# Changing a minibinder against a pyrrolo-quinoline quinone repeat domain-containing protein

Target sequence: MIGYTPETGATRRTALSTALEQAQGTVHEGIAHLMATGGTLTAVDLEAGEQLWSLETGLTRGSAPVSDGRHVYLTAPDGRLLAVDARSGRLAGHTPSRLGEAGTVAAALPAPVVADGRVYASAPDGTVFAVNGRDPGAW

Starting binder sequence: SRDVYIRKVDGDWQVILDDDETLTFRASSEAEAVAAVKAVLAVVFGATFTYDGDDRVDIDGERYVRLRLVR

Predicted starting complex, target first:
């Protein structure tokens, strides 16, 4: 076919920019985790150049992801801390909401911090709390 | 063809399409950041970029790594 391509440079740039807008990722030991603004969490194996998994988190304003190699951690706008298995993409656990969602949508929270097997997270109520990163099922 | 520019800002790696910031990555090195950006753009968004290692651009006193769109 001569002439018109269905995707021009401007069209492709607009679609890609919209999809990437404010997306946040992290790299840990050759695996990249990308949190898209629409709530899709994706894992990519950098050596293989392949997507490992994707998870629809339902978070339109989730935090940047953080990985300790075992789990990927995110905070939700309602103050939940979520742990996702870093290699399978299964939700391993989450904490209870620390702020109900009735009538109010919190701004995106800072990414959690992982130190010495503990995960530290900020909540919309202004508190910082910590959980055992090795046992998200018990949260 | 569209290019992607990458630079380090305050411990994060920013990815810019033209003059819009579209993606932030936390990575431990430039090489790791470039590898992550290329893989994510190719695998997740179907956009293939090349990196030749020497392709850098100075814009307003800031140095960027440039990746060039193939598809």
């Amino acid at each position: 076919m001569i002439g018109y391509t269905p995707e021009t440079g401007a069209t492709r740039r607009t679609a890609l920019s919209t999809a990437l807008e404010q997306a946040q990722g992290t790299v840990h030991e050759g695996i990249a985790h990308l949190m898209a603004t629409g709530g899709t969490l994706t894992a990519v194996d950098l050596e293989a150049g392949e997507q490992l998994w994707s998870l629809e988190t339902g978070l339109t304003r989730g935090s940047a992801p953080v990985s300790d190699g075992r789990h990927v951690y995110l905070t939700a706008p309602d103050g939940r801390l979520l742990a996702v298995d870093a290699r399978s993409g299964r939700l391993a656990g989450h904490t209870p909401s620390r702020l109900g969602e009735a009538g109010t949508v919190a701004a995106a929270l800072p990414a959690p911090v992982v130190a010495d097997g503990r995960v530290y997270a900020s909540a919309p109520d202004g508190t910082v709390f910590a959980v055992n990163g090795r046992d998200p099922g018990a949260w | 063809s569209r290019d992607v520019y990458i630079r380090k800002v305050d411990g994060d790696w920013q990815v810019i399409l033209d003059d819009d910031e579209t993606l932030t990555f936390r990575a431990s090195s430039e090489a790791e950041a470039v590898a992550a950006v290329k893989a994510v753009l190719a695998v997740v968004f179907g956009a293939t970029f090349t990196y030749d290692g020497d392709d850098r651009v100075d814009i307003d006193g800031e140095r960027y790594v440039r990746l060039r769109l193939v598809r």

All structures and binding outcomes here are computed predictions, and none has been checked by experiment.

## V43->T

The binder's helix residue V43 packs against target V44, G49, E50 and Q51. What happens with threonine, similar in shape but polar?

Result: Predicted affinity falls sharply. The mutant has no reliable bound position, possibly because a hydroxyl is costly to bury where a methyl group sat.

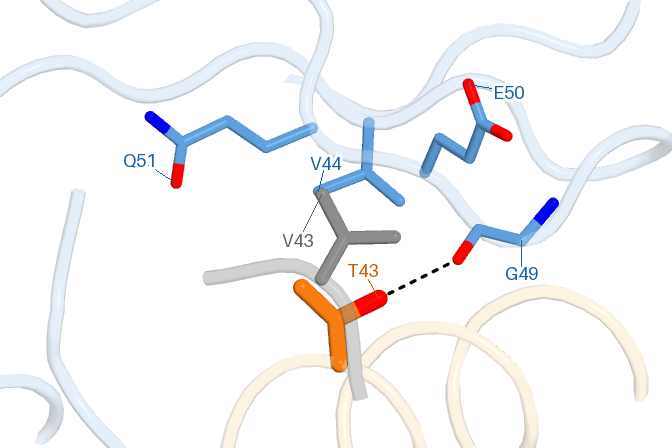
V43->T, with the old side chain in gray, the new one in orange and target V44, G49, E50 and Q51 in blue. Only one of the repeated predictions is pictured each time, with dashes for its possible hydrogen bonds; the text follows the consensus of the predictions, so the two can differ.

## D20->Y

Binder D20 lies in a loop and makes no lasting contact with the target. Does a tyrosine here make a difference?

Result: The mutant scores below the starting design. The tyrosine finds no steady partner either, but the binder shifts, and its D18 and F45 lose their packing against target R13 and A19, respectively. The loop may help position its neighbors.

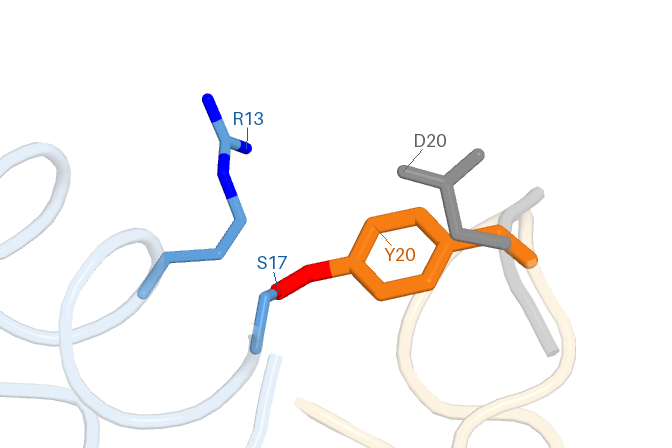
D20->Y, shown with target R13 and S17.

## A36->M

A36, on the binder's helix, rests against target L46. How does a longer hydrophobic side chain fare?

Result: The change is predicted to weaken binding. The binder docks differently, with the methionine against target L34, suggesting that the original arrangement has little room for it.

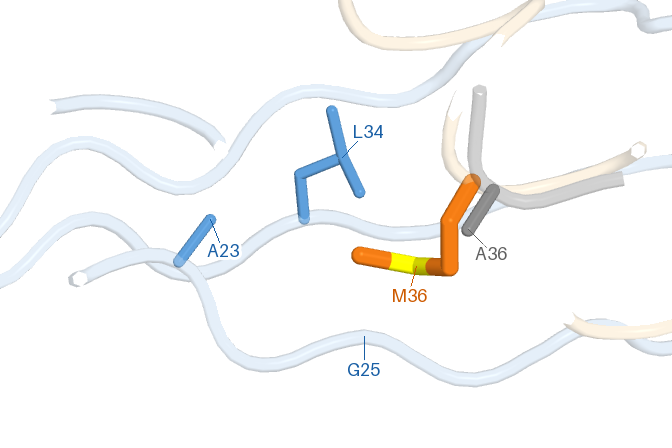
A36->M with target A23, G25 and L34, the old binder overlaid on the new pose.

## R26->Q

In the binder's third strand, R26 forms backbone hydrogen bonds with target G25 and V27. What does a shorter, neutral glutamine do?

Result: Predicted affinity rises, and this becomes the best design so far. The backbone bonds remain, and the glutamine also packs against target T26, which may account for the gain.

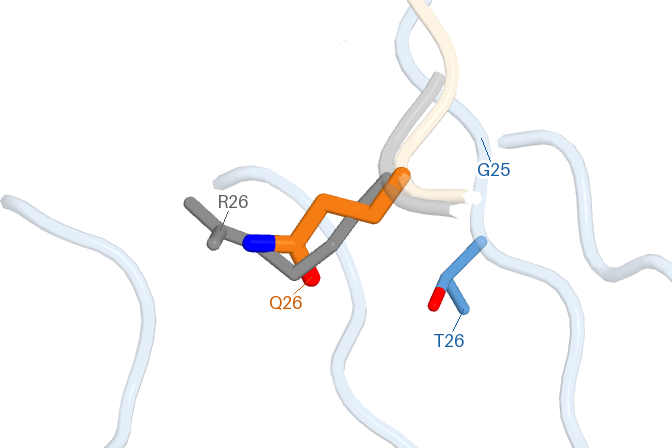
R26->Q beside target G25 and T26.

## D18->M

Binder loop residue D18 packs against target R13, forms a salt bridge with it and hydrogen-bonds to target S17. How does methionine compare?

Result: It scores below the best design so far. Methionine still lies against target R13 but makes neither polar interaction, a likely cause of the drop. Binder L17 also loses its packing against target S17, as does binder F25 against target A32.

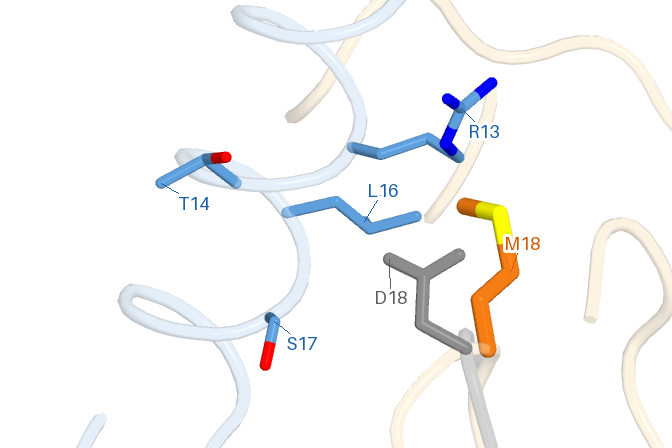
D18->M with target R13, T14, L16 and S17.

## S1->A

The binder's first residue, S1, has no consistent target partner. What comes of removing its hydroxyl?

Result: Predicted affinity falls. The alanine has no regular partner either, and binder F45 loses contact with target L34. The contacts do not explain how a change at the terminus has this effect.

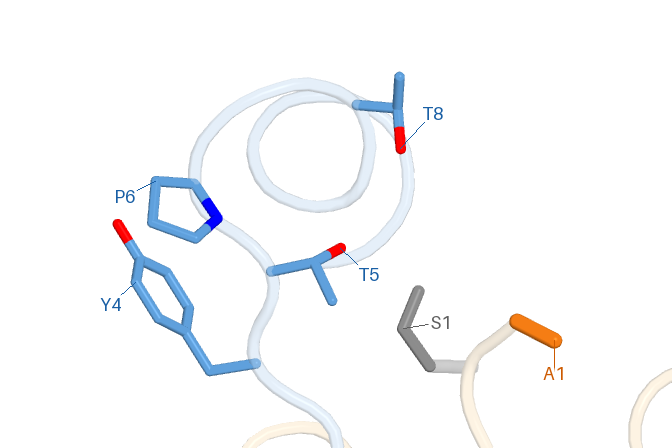
S1->A, shown with target Y4, T5, P6 and T8.

## V44->F

The binder's V44, on the helix, only grazes target T42, V44 and Q51. What happens when it becomes an aromatic residue?

Result: The change is predicted to strengthen binding and is carried forward with R26->Q. The ring packs against target L20, L34 and T42, plausibly filling a largely hydrophobic space that valine cannot reach across.

The binder also shifts. Its L23 gains contact with target L20 and its A35 with target L46, while its T22 loses packing against target L20 and its F25 against target V27 and A32.

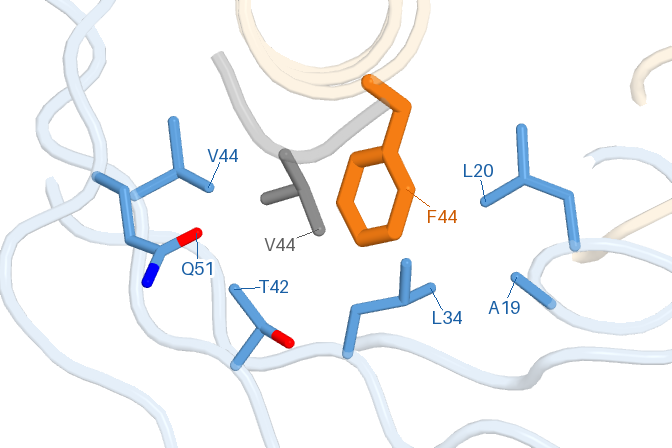
V44->F among target A19, L20, L34, T42, V44 and Q51.

## L23->F

L23, in the binder's third strand, sits against target L20 and A23. Does phenylalanine alter the picture?

Result: Predicted affinity is about the same, so leucine stays. The ring meets the same residues, and binder F44 gains contact with target L16. Either hydrophobic side chain seems able to cover this patch.

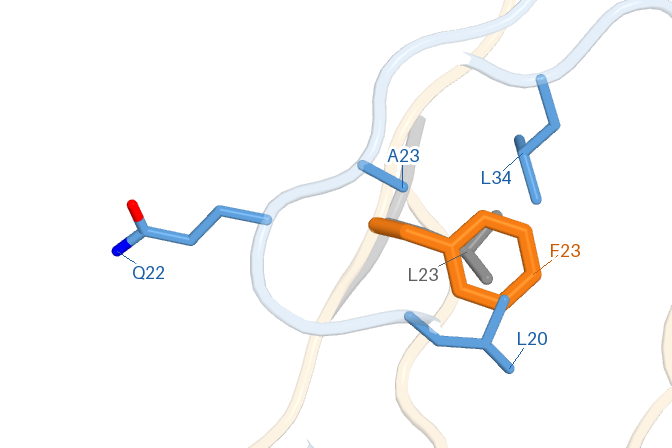
L23->F with target L20, Q22, A23 and L34.

## A36->M + A39->L

Binder A36 and A39, roughly a helical turn apart, both touch target L46. What if both grow larger?

Result: The mutant scores far below the best design so far, and no dependable complex emerges. Added bulk probably keeps the helix from settling against the target, though this mutant cannot separate the two changes.

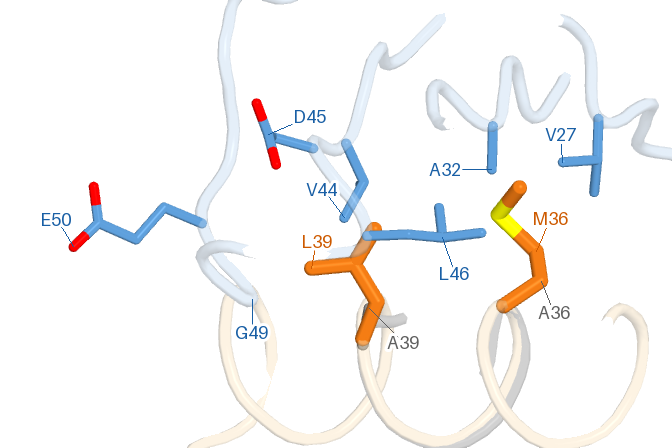
A36->M + A39->L overlaid on the earlier design's pose, with target residues including V27, A32, V44 and L46.

## L17->F + F25->I

Binder L17, in the second strand, contacts target L20, while binder F25, in the third, contacts target G25 and L34. What follows from adding a ring at one site and removing it at the other?

Result: Predicted affinity rises, and both changes are kept. Binder F17 still packs against target L20, whereas I25 just brushes target G25 and V27. On the binder's helix, V40 gains target L34, F44 trades target L34 for L16, and A35 loses target L46. The hydrophobic surface may fit better after this repacking, but neither change can be credited alone.

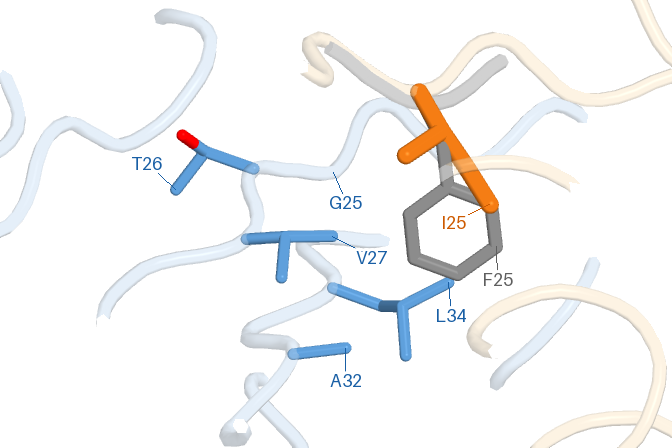
F25->I with target G25, T26, V27, A32 and L34.

## E32->Y

E32, on the binder's helix, leans against target V27. How does tyrosine do in its place?

Result: The change is predicted to weaken binding greatly, and the binder's placement becomes uncertain. Glutamate can pack through its flexible carbon chain while leaving its charge in water, and a rigid ring may not fit the same space.

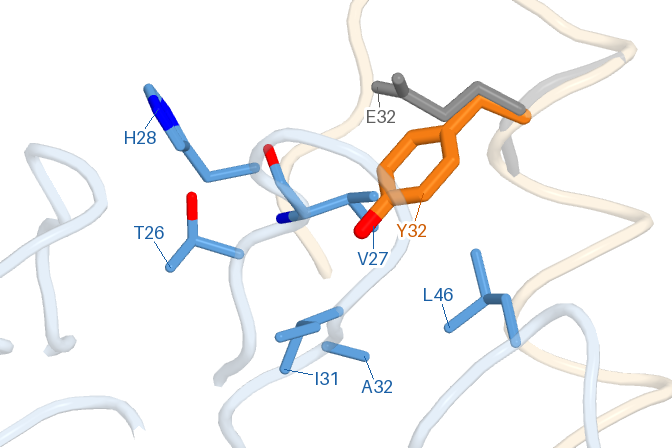
E32->Y overlaid on the earlier design's pose, with target T26, V27, H28, I31, A32 and L46.

## T22->L

In the binder's third strand, T22 makes only glancing contact with target L20, Q22 and A23. What does leucine's longer reach do?

Result: The mutant scores about level with the best design so far and is not kept. Leucine packs against target L20 and binder A35 regains target L46, but binder F17 loses target L20. The gains and the loss may cancel.

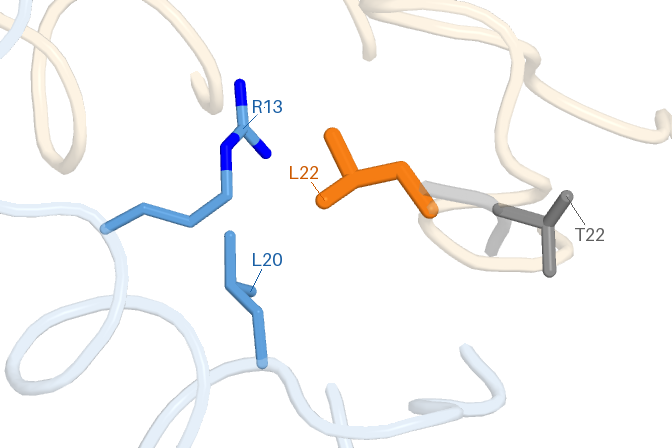
T22->L with target R13 and L20, the old binder overlaid on the new pose.

## L41->F

Binder L41 is a helix residue without a stable target contact. Does phenylalanine here matter?

Result: The mutant scores above the best design so far and replaces it. F41 also lacks a stable target contact. Elsewhere, binder A35 gains target L46, binder F44 loses target A19, and binder E21 comes near the target's own E21, a pairing of like charges. The ring might adjust the binder's internal packing, but the contacts give no clear explanation.

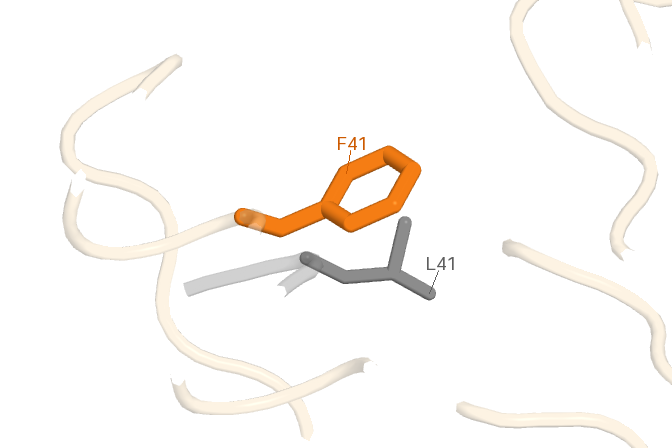
L41->F, with no target residue near enough to draw.

## A35->L

On the binder's helix, A35 now rests against target L46. What happens with a leucine in that spot?

Result: Predicted affinity falls steeply. The leucine packs against target V27 instead of L46, and binder F44 regains target A19. The larger side chain probably cannot reproduce alanine's close fit.

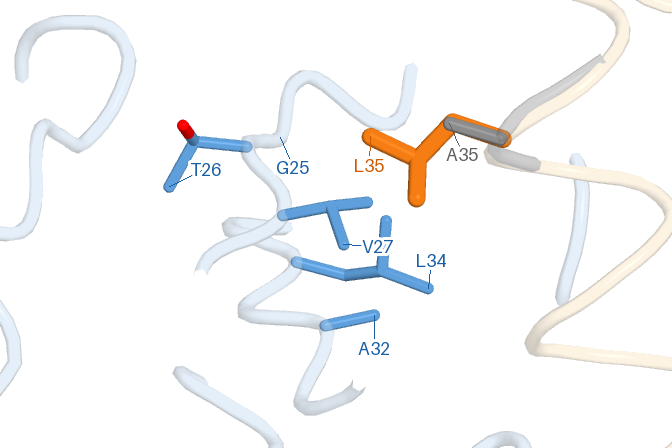
A35->L with target G25, T26, V27, A32 and L34, the old binder overlaid on the new pose.

## T24->S + A42->K

Binder T24, in the third strand, makes backbone hydrogen bonds with target A23 and G25, while binder A42, on the helix, has no regular target contact. How do serine and lysine fare together?

Result: Predicted binding is essentially unchanged, and neither is carried forward. Serine keeps the backbone bonds, which do not involve threonine's methyl group. Lysine reaches target G49, with no evident net benefit for the pair.

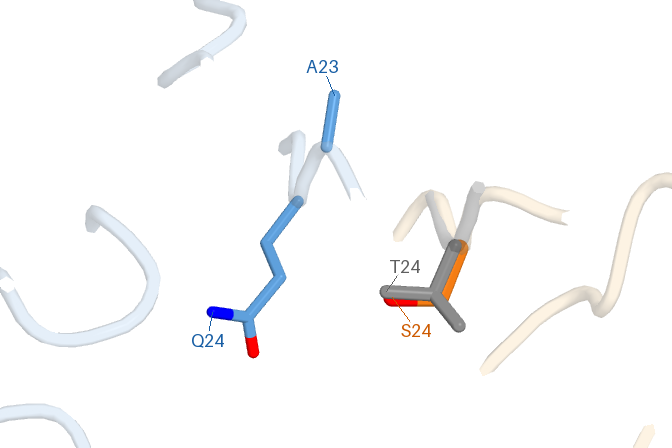
T24->S beside target A23 and Q24.

## K38->R

K38, on the binder's helix, has no persistent contact with the target. What does exchanging one positive side chain for another do?

Result: Predicted affinity holds roughly steady, and lysine stays. Arginine does not engage the target either and preserves the charge, which probably explains the similar outcome.

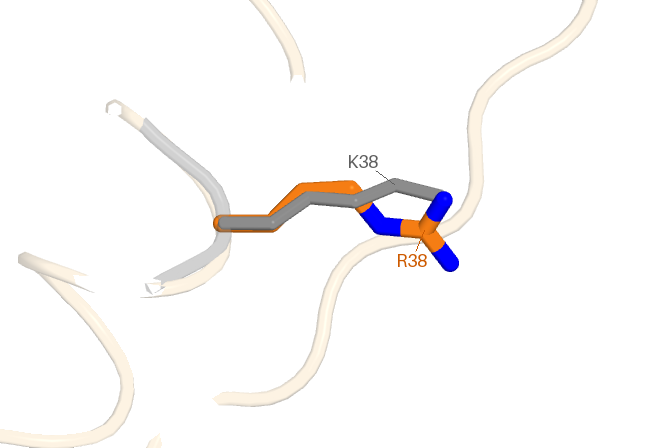
K38->R, with no target residue close enough to show.

## Q26->L

Besides its backbone bonds to target G25 and V27, binder Q26 now both packs against and hydrogen-bonds to target T26. How does nonpolar leucine compare at this strand position?

Result: It scores far below the best design so far, with no trustworthy binding arrangement. Leucine's side chain cannot hydrogen-bond, and its branched shape may sit poorly by target T26. Since arginine also scores below glutamine, both size and polarity appear to matter.

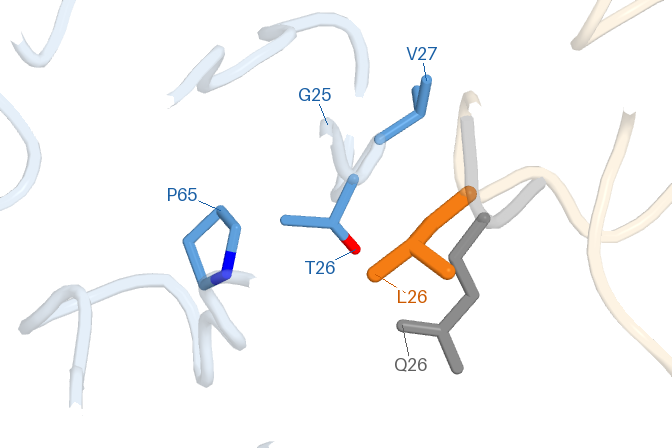
Q26->L overlaid on the earlier design's pose, with target G25, T26, V27 and P65.

## A39->V

Binder A39 packs from the helix against target L46. What is the effect of a modest step up to valine?

Result: The change is predicted to weaken binding severely, leaving no well-defined complex. Valine is less suited to helices than alanine, but crowding is a likely cause too and would also fit the earlier mutant containing A39->L.

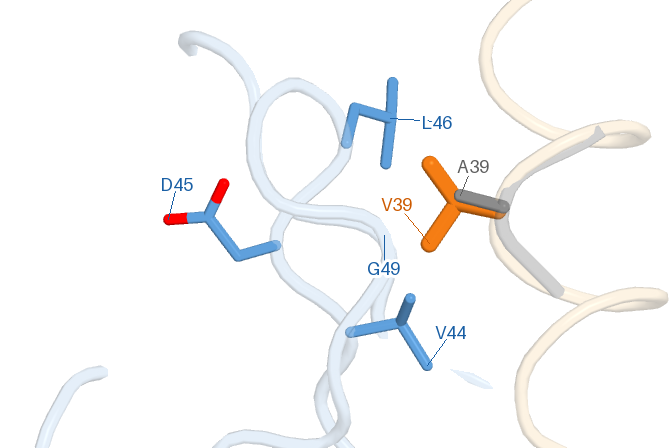
A39->V overlaid on the earlier design's pose, with target V44, D45, L46 and G49.

## V40->H

V40, on the binder's helix, touches target L20 and L34. What does histidine do here?

Result: Predicted affinity falls a long way, and the binder cannot be placed with confidence. A larger, polar ring is probably a poor match for leucine side chains, which offer it no hydrogen bonds.

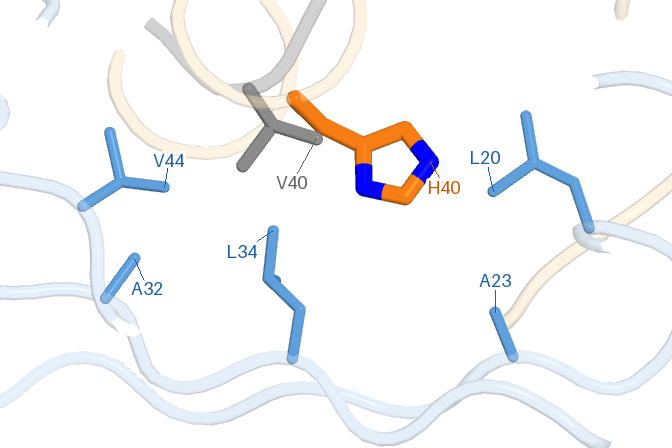
V40->H with target L20, A23, A32, L34 and V44.

## The final design: L17->F + F25->I + R26->Q + L41->F + V44->F

The best design overall is the one reached with L41->F, and its predicted affinity is far above that of the starting binder.

Final sequence: SRDVYIRKVDGDWQVIFDDDETLTIQASSEAEAVAAVKAVFAVFFGATFTYDGDDRVDIDGERYVRLRLVR

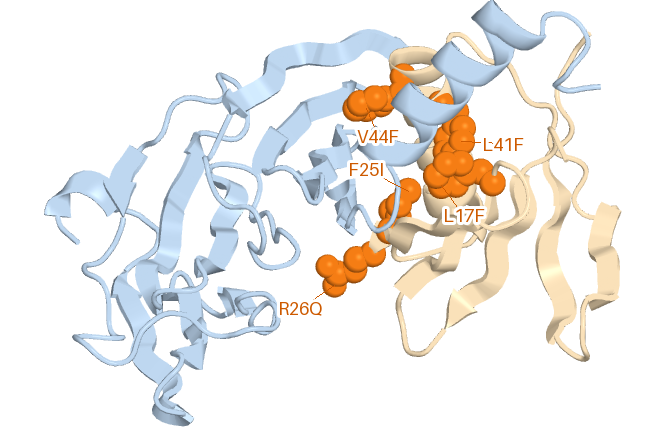
The whole final complex, with the target in pale blue, the binder in pale orange and side chains that differ from the start as orange spheres.

## What this target wants from a binder

The predictions favor a strand that pairs with the target's backbone, as binder T22, T24 and Q26 do with target Q22, A23, G25 and V27. Side chains still count along this strand. At binder position 26, glutamine packs and hydrogen-bonds with target T26 and is preferred to arginine or leucine.

They also favor hydrophobic cover around target L20, supplied by binder F17, L23, V40, F44 and F45 and extending to target L16, L34 and T42. Binder position 44 does better with phenylalanine than valine, while position 23 accepts leucine or phenylalanine. Binder F17 and I25 are supported only as a pair, and F41 seems to help indirectly.

Near target L46, the preference is for small residues, with alanine at binder positions 35, 36 and 39. In the loop, aspartate is favored over methionine at binder position 18, where it hydrogen-bonds to target S17.

The modeled outcomes argue most strongly against adding bulk to that alanine face, putting tyrosine at binder position 32, or replacing binder V40 or V43 with a polar residue. Loop positions without target contacts also call for care, since both S1->A and D20->Y lower predicted affinity.